Client: The target is an SCP2 domain-containing protein from a Candidatus Bathyarchaeota archaeon.

Target sequence: MVHIPLIFKLFEDIKSELENRLSLTPNVGGKTTIEFETPYGNIRFSINGGEVNLNVEEEPSVKIFFDSNSFTRMIFGVETIEDLVFENMVRIHTTQYIGRVISMVKALFPRRTWFMSPIDHW

Starting nanobody, numbered sequentially: QVQLQESGGGLVQPGGSLRLSCSASGSTSNIKEMGWYRQALGKQRELVANISNDGETLYIDSVKGRFTISRDNAKNMVYLQMNSLKPEDTAVYFCNAAPRGPPDDYEFNFYWGQGTQVTVSS

Backbone model:
Amino acid sequence: MVHIPLIFKLFEDIKSELENRLSLTPNVGGKTTIEFETPYGNIRFSINGGEVNLNVEEEPSVKIFFDSNSFTRMIFGVETIEDLVFENMVRIHTTQYIGRVISMVKALFPRRTWFMSPIDHW
Amino acid sequence: QVQLQESGGGLVQPGGSLRLSCSASGSTSNIKEMGWYRQALGKQRELVANISNDGETLYIDSVKGRFTISRDNAKNMVYLQMNSLKPEDTAVYFCNAAPRGPPDDYEFNFYWGQGTQVTVSS
Repeated sequence: MVHIPLIFKLFEDIKSELENRLSLTPNVGGKTTIEFETPYGNIRFSINGGEVNLNVEEEPSVKIFFDSNSFTRMIFGVETIEDLVFENMVRIHTTQYIGRVISMVKALFPRRTWFMSPIDHW
Repeated sequence: QVQLQESGGGLVQPGGSLRLSCSASGSTSNIKEMGWYRQALGKQRELVANISNDGETLYIDSVKGRFTISRDNAKNMVYLQMNSLKPEDTAVYFCNAAPRGPPDDYEFNFYWGQGTQVTVSS
């Protein structure tokens, strides 16, 4: 029986939302392959033209190293990648332009408020 | 290891202009990217603009066309020209320097200034 890691299942479940977020934040440049290295496992995905692909064999051009708290906080929208960088809670290893990496990850994992969306507040 | 000093913040009326400056000193030889982040009271830190040593720039959407980032590599200076200022630009602005460093040339370290207050108010 094939075991599917929990982190992979998480990314499968949120894939469409990530793609929706990318469509709302125009991004320039070609395909980018990203790897998050976390205590819950590593997840590699690519972004190409607003599409998120989880079946990726190519080497990542961006690696981001999380601990349990930093990963969880970012995924649930408590903190953004900018917050984590400022607090020295992630390491970023990349051959790419770091400002673009920050912008891209921010688009994928924005901060969410406790009030949900503005519509939910009304 | 890198020390950053901002200047140029202040109080200005809506529609006004300010120019922020930041100097980097210390171990500056590997500074590949410099930028500006901001944090409004009760809000998350956000990237505002970033510039590479190659002159590549990136701006968040809310400041495009109003803000211009520039850099003097020889002096390790970065500047942010802020025009058509709006009340929502009110924040502490932090200079950022991102040298590549140990363990190899792919890992980024992040250094921060103390911040300079920009207040846009009638």

Consultant: Every structure and binding outcome here is a computed prediction, not a measurement.

Client: I only have budget for improvements. Does changing the binder's leucine 58 to serine and phenylalanine 108 to serine qualify?

Consultant: It doesn't; predicted binding falls sharply. Leu58 in CDR2 rests against target Arg100 and Ser103, while Phe108 in CDR3 meets target Thr94 and Ile98. With two serines, no reliable complex emerges, plausibly because too much hydrophobic surface is lost.

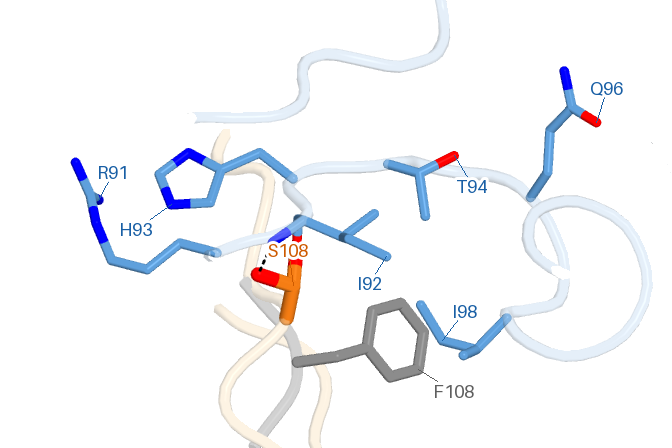
Phenylalanine 108 to serine, with the old side chain gray, the new one orange and target residues, including Thr94 and Ile98, blue. These views use one predicted model apiece and draw its polar contacts as dashes; the description keeps to bonds found in a majority of the models.

Client: With proline 103 to glycine and glutamate 107 to aspartate, is binding tightened or loosened?

Consultant: Much loosened, the prediction says. Binder position 103 has no stable contact either way. Asp107 keeps the salt bridge to target Arg91 and hydrogen-bonds to target His93, but stops packing against Arg91. Binder Arg100 also loses its bond to target Gln96. Glycine may make CDR3 too flexible.

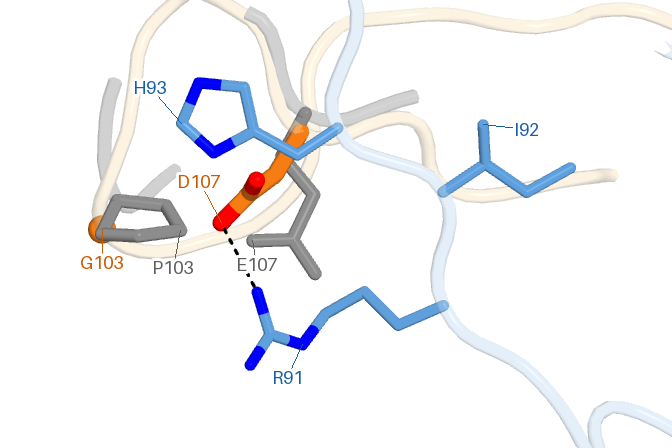
Glutamate 107 to aspartate and proline 103 to glycine, with target Arg91 and His93.

Client: Would glutamate 107 to tyrosine and phenylalanine 108 to tryptophan strengthen the grip?

Consultant: Yes, modelled binding strengthens, and this becomes the working design. Tyr107 gives up the salt bridge but still touches target His93. Trp108 keeps the backbone bond to target Ile92 and adds a hydrogen bond to target Thr94's backbone, possibly through its ring NH. That may outweigh binder Arg100 losing its bonds to target Thr94 and Gln96, though neither mutation is tested alone.

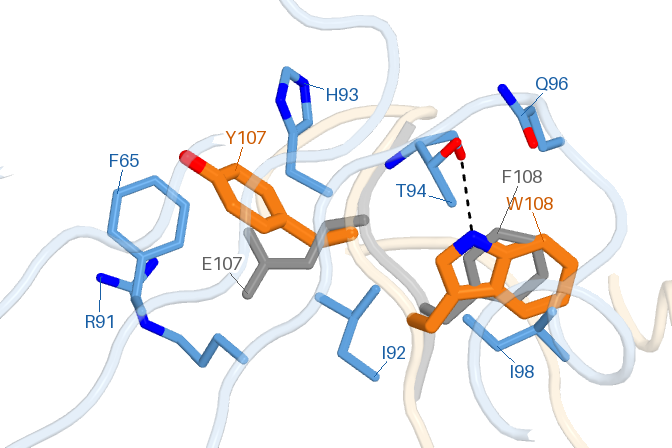
Glutamate 107 to tyrosine and phenylalanine 108 to tryptophan, with target Ile92, His93 and Thr94.

Client: Are aspartate 54 to asparagine and leucine 58 to phenylalanine expected to be affinity-enhancing or affinity-reducing?

Consultant: Expected to be strongly reducing. In the working design, Asp54 hydrogen-bonds to target Tyr97, which Asn54 only grazes. Phe58 adds contact with target Gly99, but binder Glu33 loses its bond there, so the ring may crowd this patch.

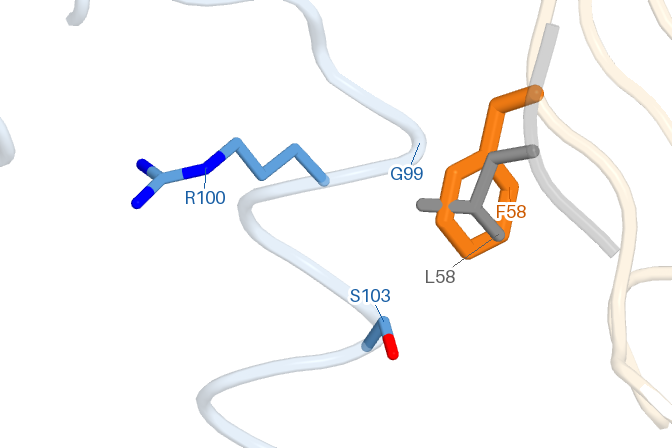
Leucine 58 to phenylalanine, with target Gly99, Arg100 and Ser103.

Client: Do tyrosine 106 to asparagine and tryptophan 108 to asparagine earn a place in my budget?

Consultant: They don't; computed binding drops steeply, leaving no dependable pose. Tyr106 and Trp108 pair their backbones with target Thr94 and Ile92, while their rings cover target His93, Thr95 and Ile98. Small polar side chains probably cannot support that pairing.

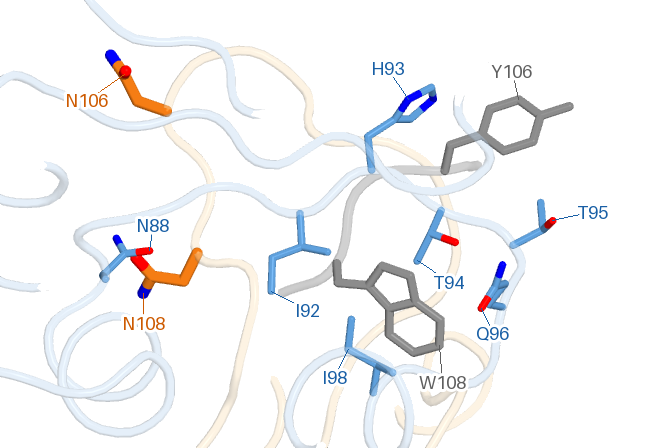
Tyrosine 106 to asparagine and tryptophan 108 to asparagine, overlaid on the earlier pose beside target Ile92 through Gln96.

Client: Do glutamate 33 to glycine and tyrosine 107 to phenylalanine tighten or loosen binding?

Consultant: They loosen it greatly in the model, and the binder's placement becomes uncertain. Glu33 in CDR1 hydrogen-bonds to the backbone of target Ile98 and Gly99, and glycine has no side chain for that. This seems costlier than removing a hydroxyl from Tyr107, beside target His93, but the effects aren't separated.

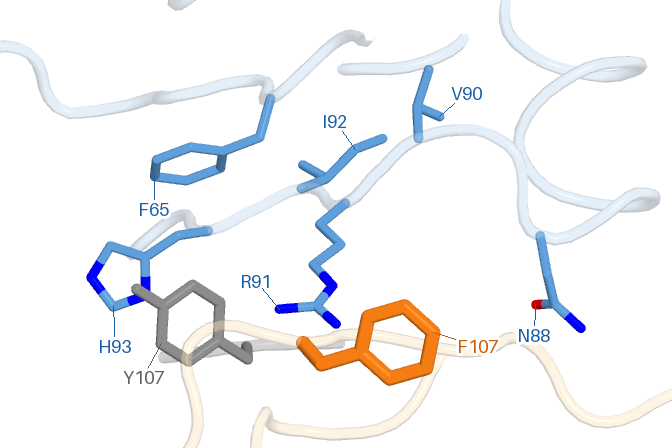
Tyrosine 107 to phenylalanine, with target Arg91 and His93.

Client: Would serine 52 to threonine, aspartate 54 to threonine and tyrosine 107 to valine give a firmer hold?

Consultant: No, the predicted hold is far weaker. Thr52 still meets target Tyr97 and Val107 still meets target His93, but Thr54 lacks aspartate's hydrogen bond to Tyr97. That loss may contribute, as may valine's smaller surface.

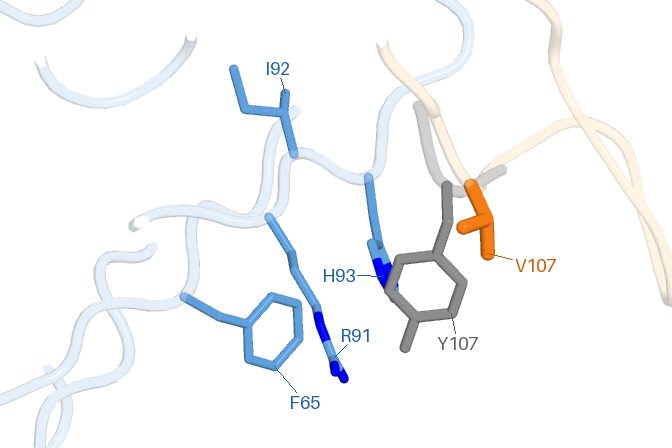
Tyrosine 107 to valine, with target Phe65, Arg91 and His93.

Client: Should asparagine 50 to arginine, tyrosine 106 to tryptophan and phenylalanine 110 to proline enhance or reduce affinity?

Consultant: A large reduction is expected. Arg50 loses asparagine's contact with target Gly99. Phe110 covers the target's hydrophobic Val85, Ile98 and Ile102, whereas proline reaches only Val85. Trp106 touches more residues, but the binder shifts and loses hydrogen bonds to target Glu82, Tyr97 and Ile98.

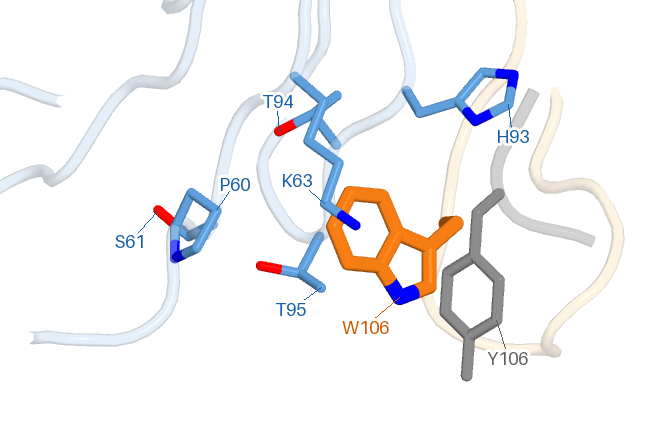
Tyrosine 106 to tryptophan, with target Ser61, Lys63 and His93.

Client: Is glutamate 33 to isoleucine with tyrosine 107 to glutamate worth funding?

Consultant: It isn't; predicted binding plunges, and no convincing complex forms. Position 107, beside target His93, merely regains its starting residue. Suspicion therefore falls on isoleucine, whose side chain cannot make Glu33's hydrogen bonds to the target backbone.

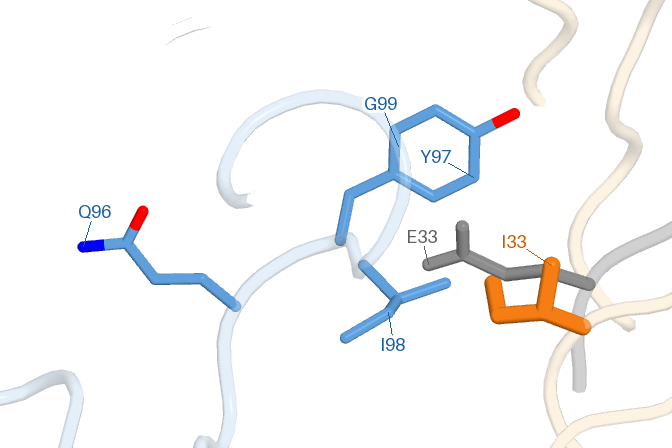
Glutamate 33 to isoleucine, with target Tyr97, Ile98 and Gly99.

Client: With leucine 58 to valine and aspartate 105 to proline, is binding tighter or looser?

Consultant: Tighter, by the look of the prediction, so both join the working design. Val58 keeps contact with target Arg100 and trades target Ser103 for Gly99. Binder position 105 makes no lasting contact before or after, though proline may stiffen CDR3 usefully. Either mutation could be responsible.

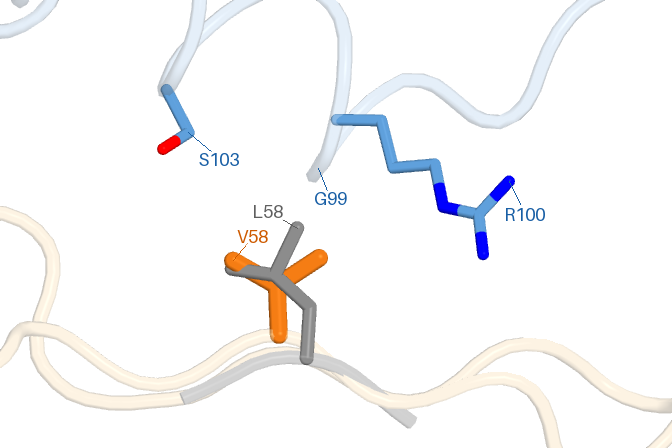
Leucine 58 to valine, with target Gly99, Arg100 and Ser103.

Client: Would proline 103 to tyrosine and tyrosine 106 to leucine strengthen the grip?

Consultant: No, the modelled grip weakens severely, and the binder moves. Leu106 loses tyrosine's backbone pairing with target Thr94 and only brushes target Lys106. Tyr103 offers just a glancing contact with target Ile98. The proline may have been shaping the loop.

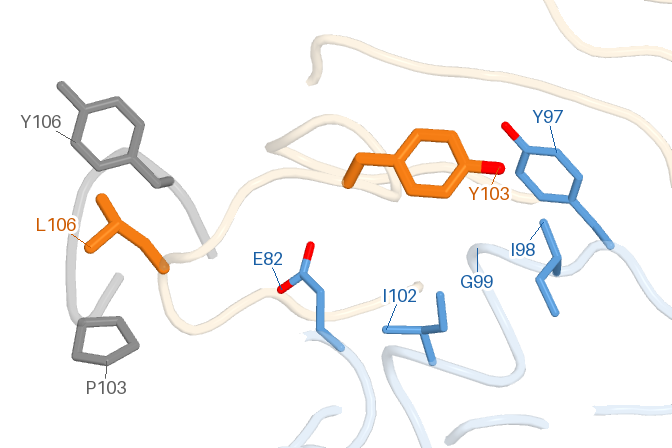
Proline 103 to tyrosine and tyrosine 106 to leucine, with the old binder overlaid on the new pose near target Tyr97 and Ile98.

Client: What is expected for affinity from glutamate 33 to valine, valine 58 to serine and arginine 100 to isoleucine?

Consultant: A steep predicted reduction, with no trustworthy pose. Binder Arg100 only skims target Thr94 and Thr95. The likelier costs are Glu33's hydrogen bonds and Val58's packing against target Gly99 and Arg100.

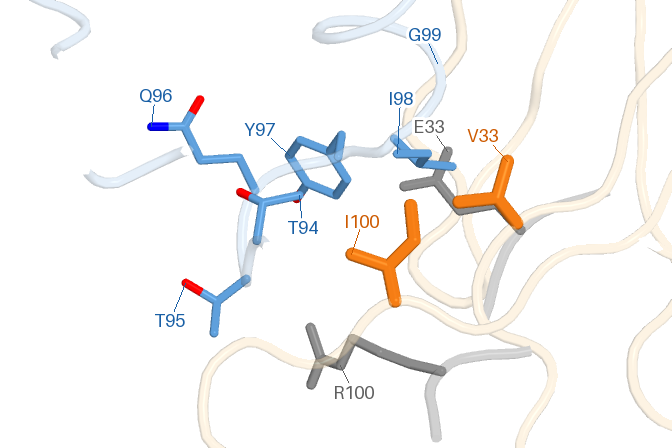
Glutamate 33 to valine and arginine 100 to isoleucine, overlaid on the earlier pose beside target Thr94 through Gly99.

Client: Do serine 52 to asparagine, aspartate 54 to glycine and tyrosine 107 to leucine qualify for my budget?

Consultant: They don't; computed binding goes far down. Asn52 stays against target Tyr97, but Gly54 loses both packing and the hydrogen bond there. Leu107 retains target Arg91 and His93 but misses target Phe65, which Tyr107 reaches in the working design. New contacts elsewhere apparently don't compensate.

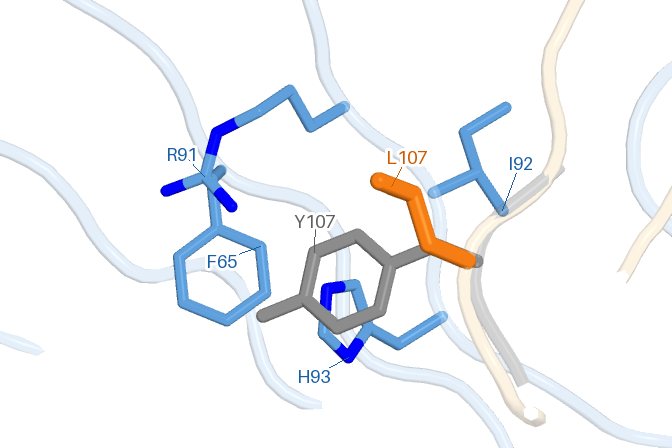
Tyrosine 107 to leucine, with target Phe65, Arg91 and His93.

Client: With tyrosine 106 to leucine and asparagine 109 to glutamate, is binding tightened or loosened?

Consultant: Seemingly neither in the prediction, so the working design stays. Leu106 loses target Thr95 but keeps the His93 contact and Thr94 backbone pairing. Binder position 109 has no steady partner either way. Leucine's tolerance here suggests that replacing Pro103 was the trouble in the earlier Leu106 step.

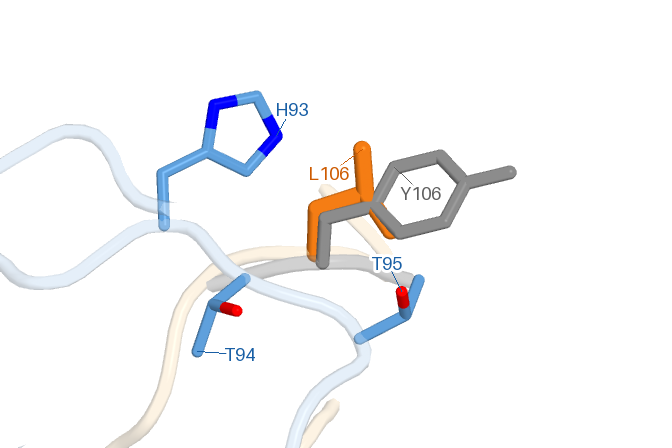
Tyrosine 106 to leucine, with target His93, Thr94 and Thr95.

Client: Would asparagine 50 to lysine and glutamate 56 to aspartate improve the grip?

Consultant: No, it is predicted to weaken greatly, with no reliable docking. Asn50 sits against target Gly99, where lysine may not fit. Glu56 touches target Tyr97 and forms a salt bridge with target Arg100, which the shorter aspartate may struggle to reach.

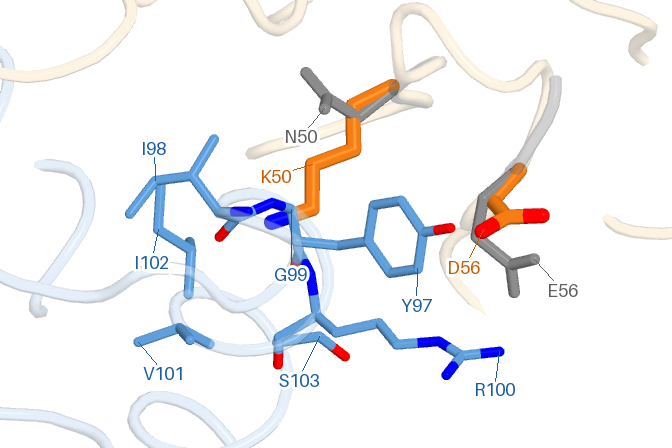
Asparagine 50 to lysine and glutamate 56 to aspartate, overlaid on the earlier pose beside target Tyr97, Gly99 and Arg100.

Client: Are proline 99 to alanine, tyrosine 106 to methionine and asparagine 109 to glutamate affinity-enhancing or affinity-reducing?

Consultant: Expected to be enhancing, and all three enter the working design. Met106 keeps tyrosine's backbone pairing and contacts with target His93 and Thr95, and adds packing against Thr94. Binder Arg100 settles against Thr95 too. Flexible methionine may fit better, but positions 99 and 109, though still without stable contacts, could help through loop shape.

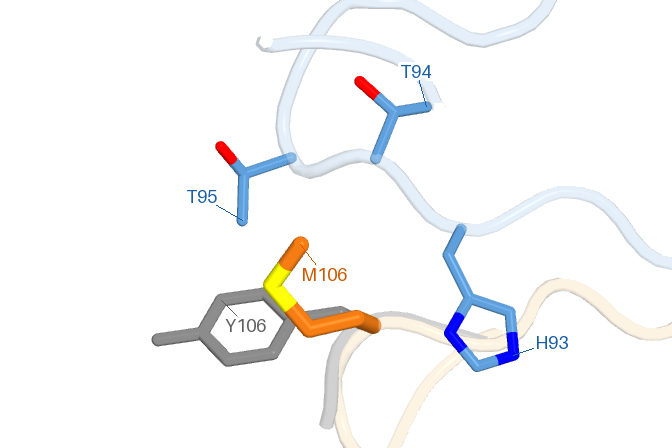
Tyrosine 106 to methionine, with target His93, Thr94 and Thr95.

Client: Do tyrosine 107 to leucine, tryptophan 108 to tyrosine and phenylalanine 110 to arginine merit the expense?

Consultant: They don't; predicted binding falls heavily, and no credible pose remains. The mutations remove the ring against target His93 and the tryptophan bonded to target Thr94. They also put a charge where Phe110 meets target Val85, Ile98 and Ile102, probably a poor match.

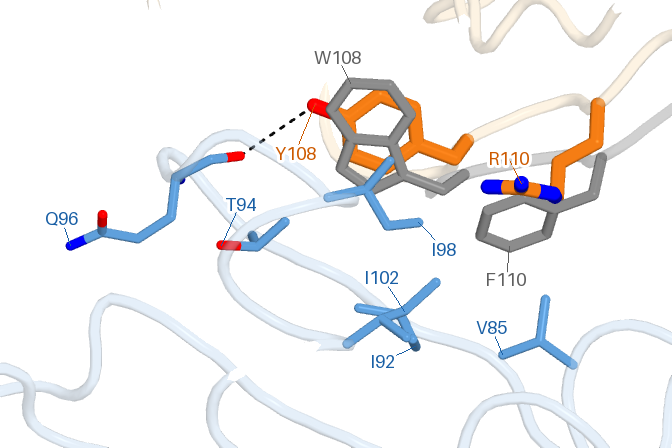
Tryptophan 108 to tyrosine and phenylalanine 110 to arginine, with target Val85, Thr94, Ile98 and Ile102.

Client: Which design is best overall?

Consultant: The one carrying Val58, Ala99, Pro105, Met106, Tyr107, Trp108 and Glu109. It has a confidently modelled interface and far better predicted binding than the start.

Its sequence: QVQLQESGGGLVQPGGSLRLSCSASGSTSNIKEMGWYRQALGKQRELVANISNDGETVYIDSVKGRFTISRDNAKNMVYLQMNSLKPEDTAVYFCNAAARGPPDPMYWEFYWGQGTQVTVSS

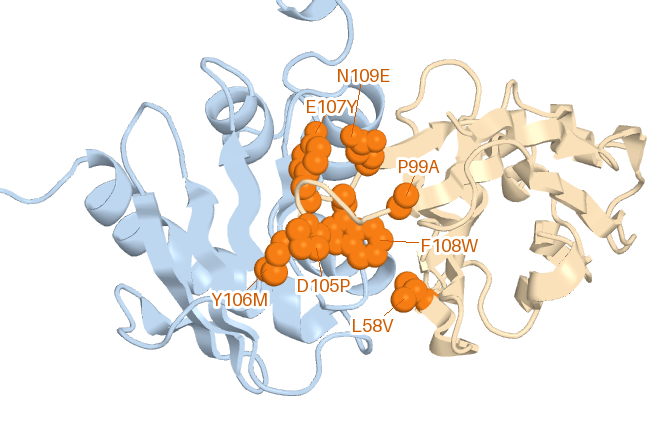
The final complex, with the target pale blue, the binder pale orange and the changed side chains as orange spheres.

Client: What does this target want from a binder?

Consultant: The predictions favor a CDR3 whose backbone pairs with target Ile92 and Thr94, with methionine or another sizeable, mostly nonpolar residue at 106, and aromatics at 107, 108 and 110 covering target His93, Ile98 and Val85. Around target Tyr97 through Arg100, they favor acidic binder residues at 33, 54 and 56 and a compact hydrophobic one at 58. Framework Tyr37, Arg45, Leu47 and Trp112 meet target Glu82 and Phe86, but are never varied.

They disfavor variants that remove Glu33, Asp54 or Pro103, put long basic residues at 50, small polar ones at 58 or 108, or proline or arginine at 110. Since every step combines mutations, these preferences for single positions remain inferences.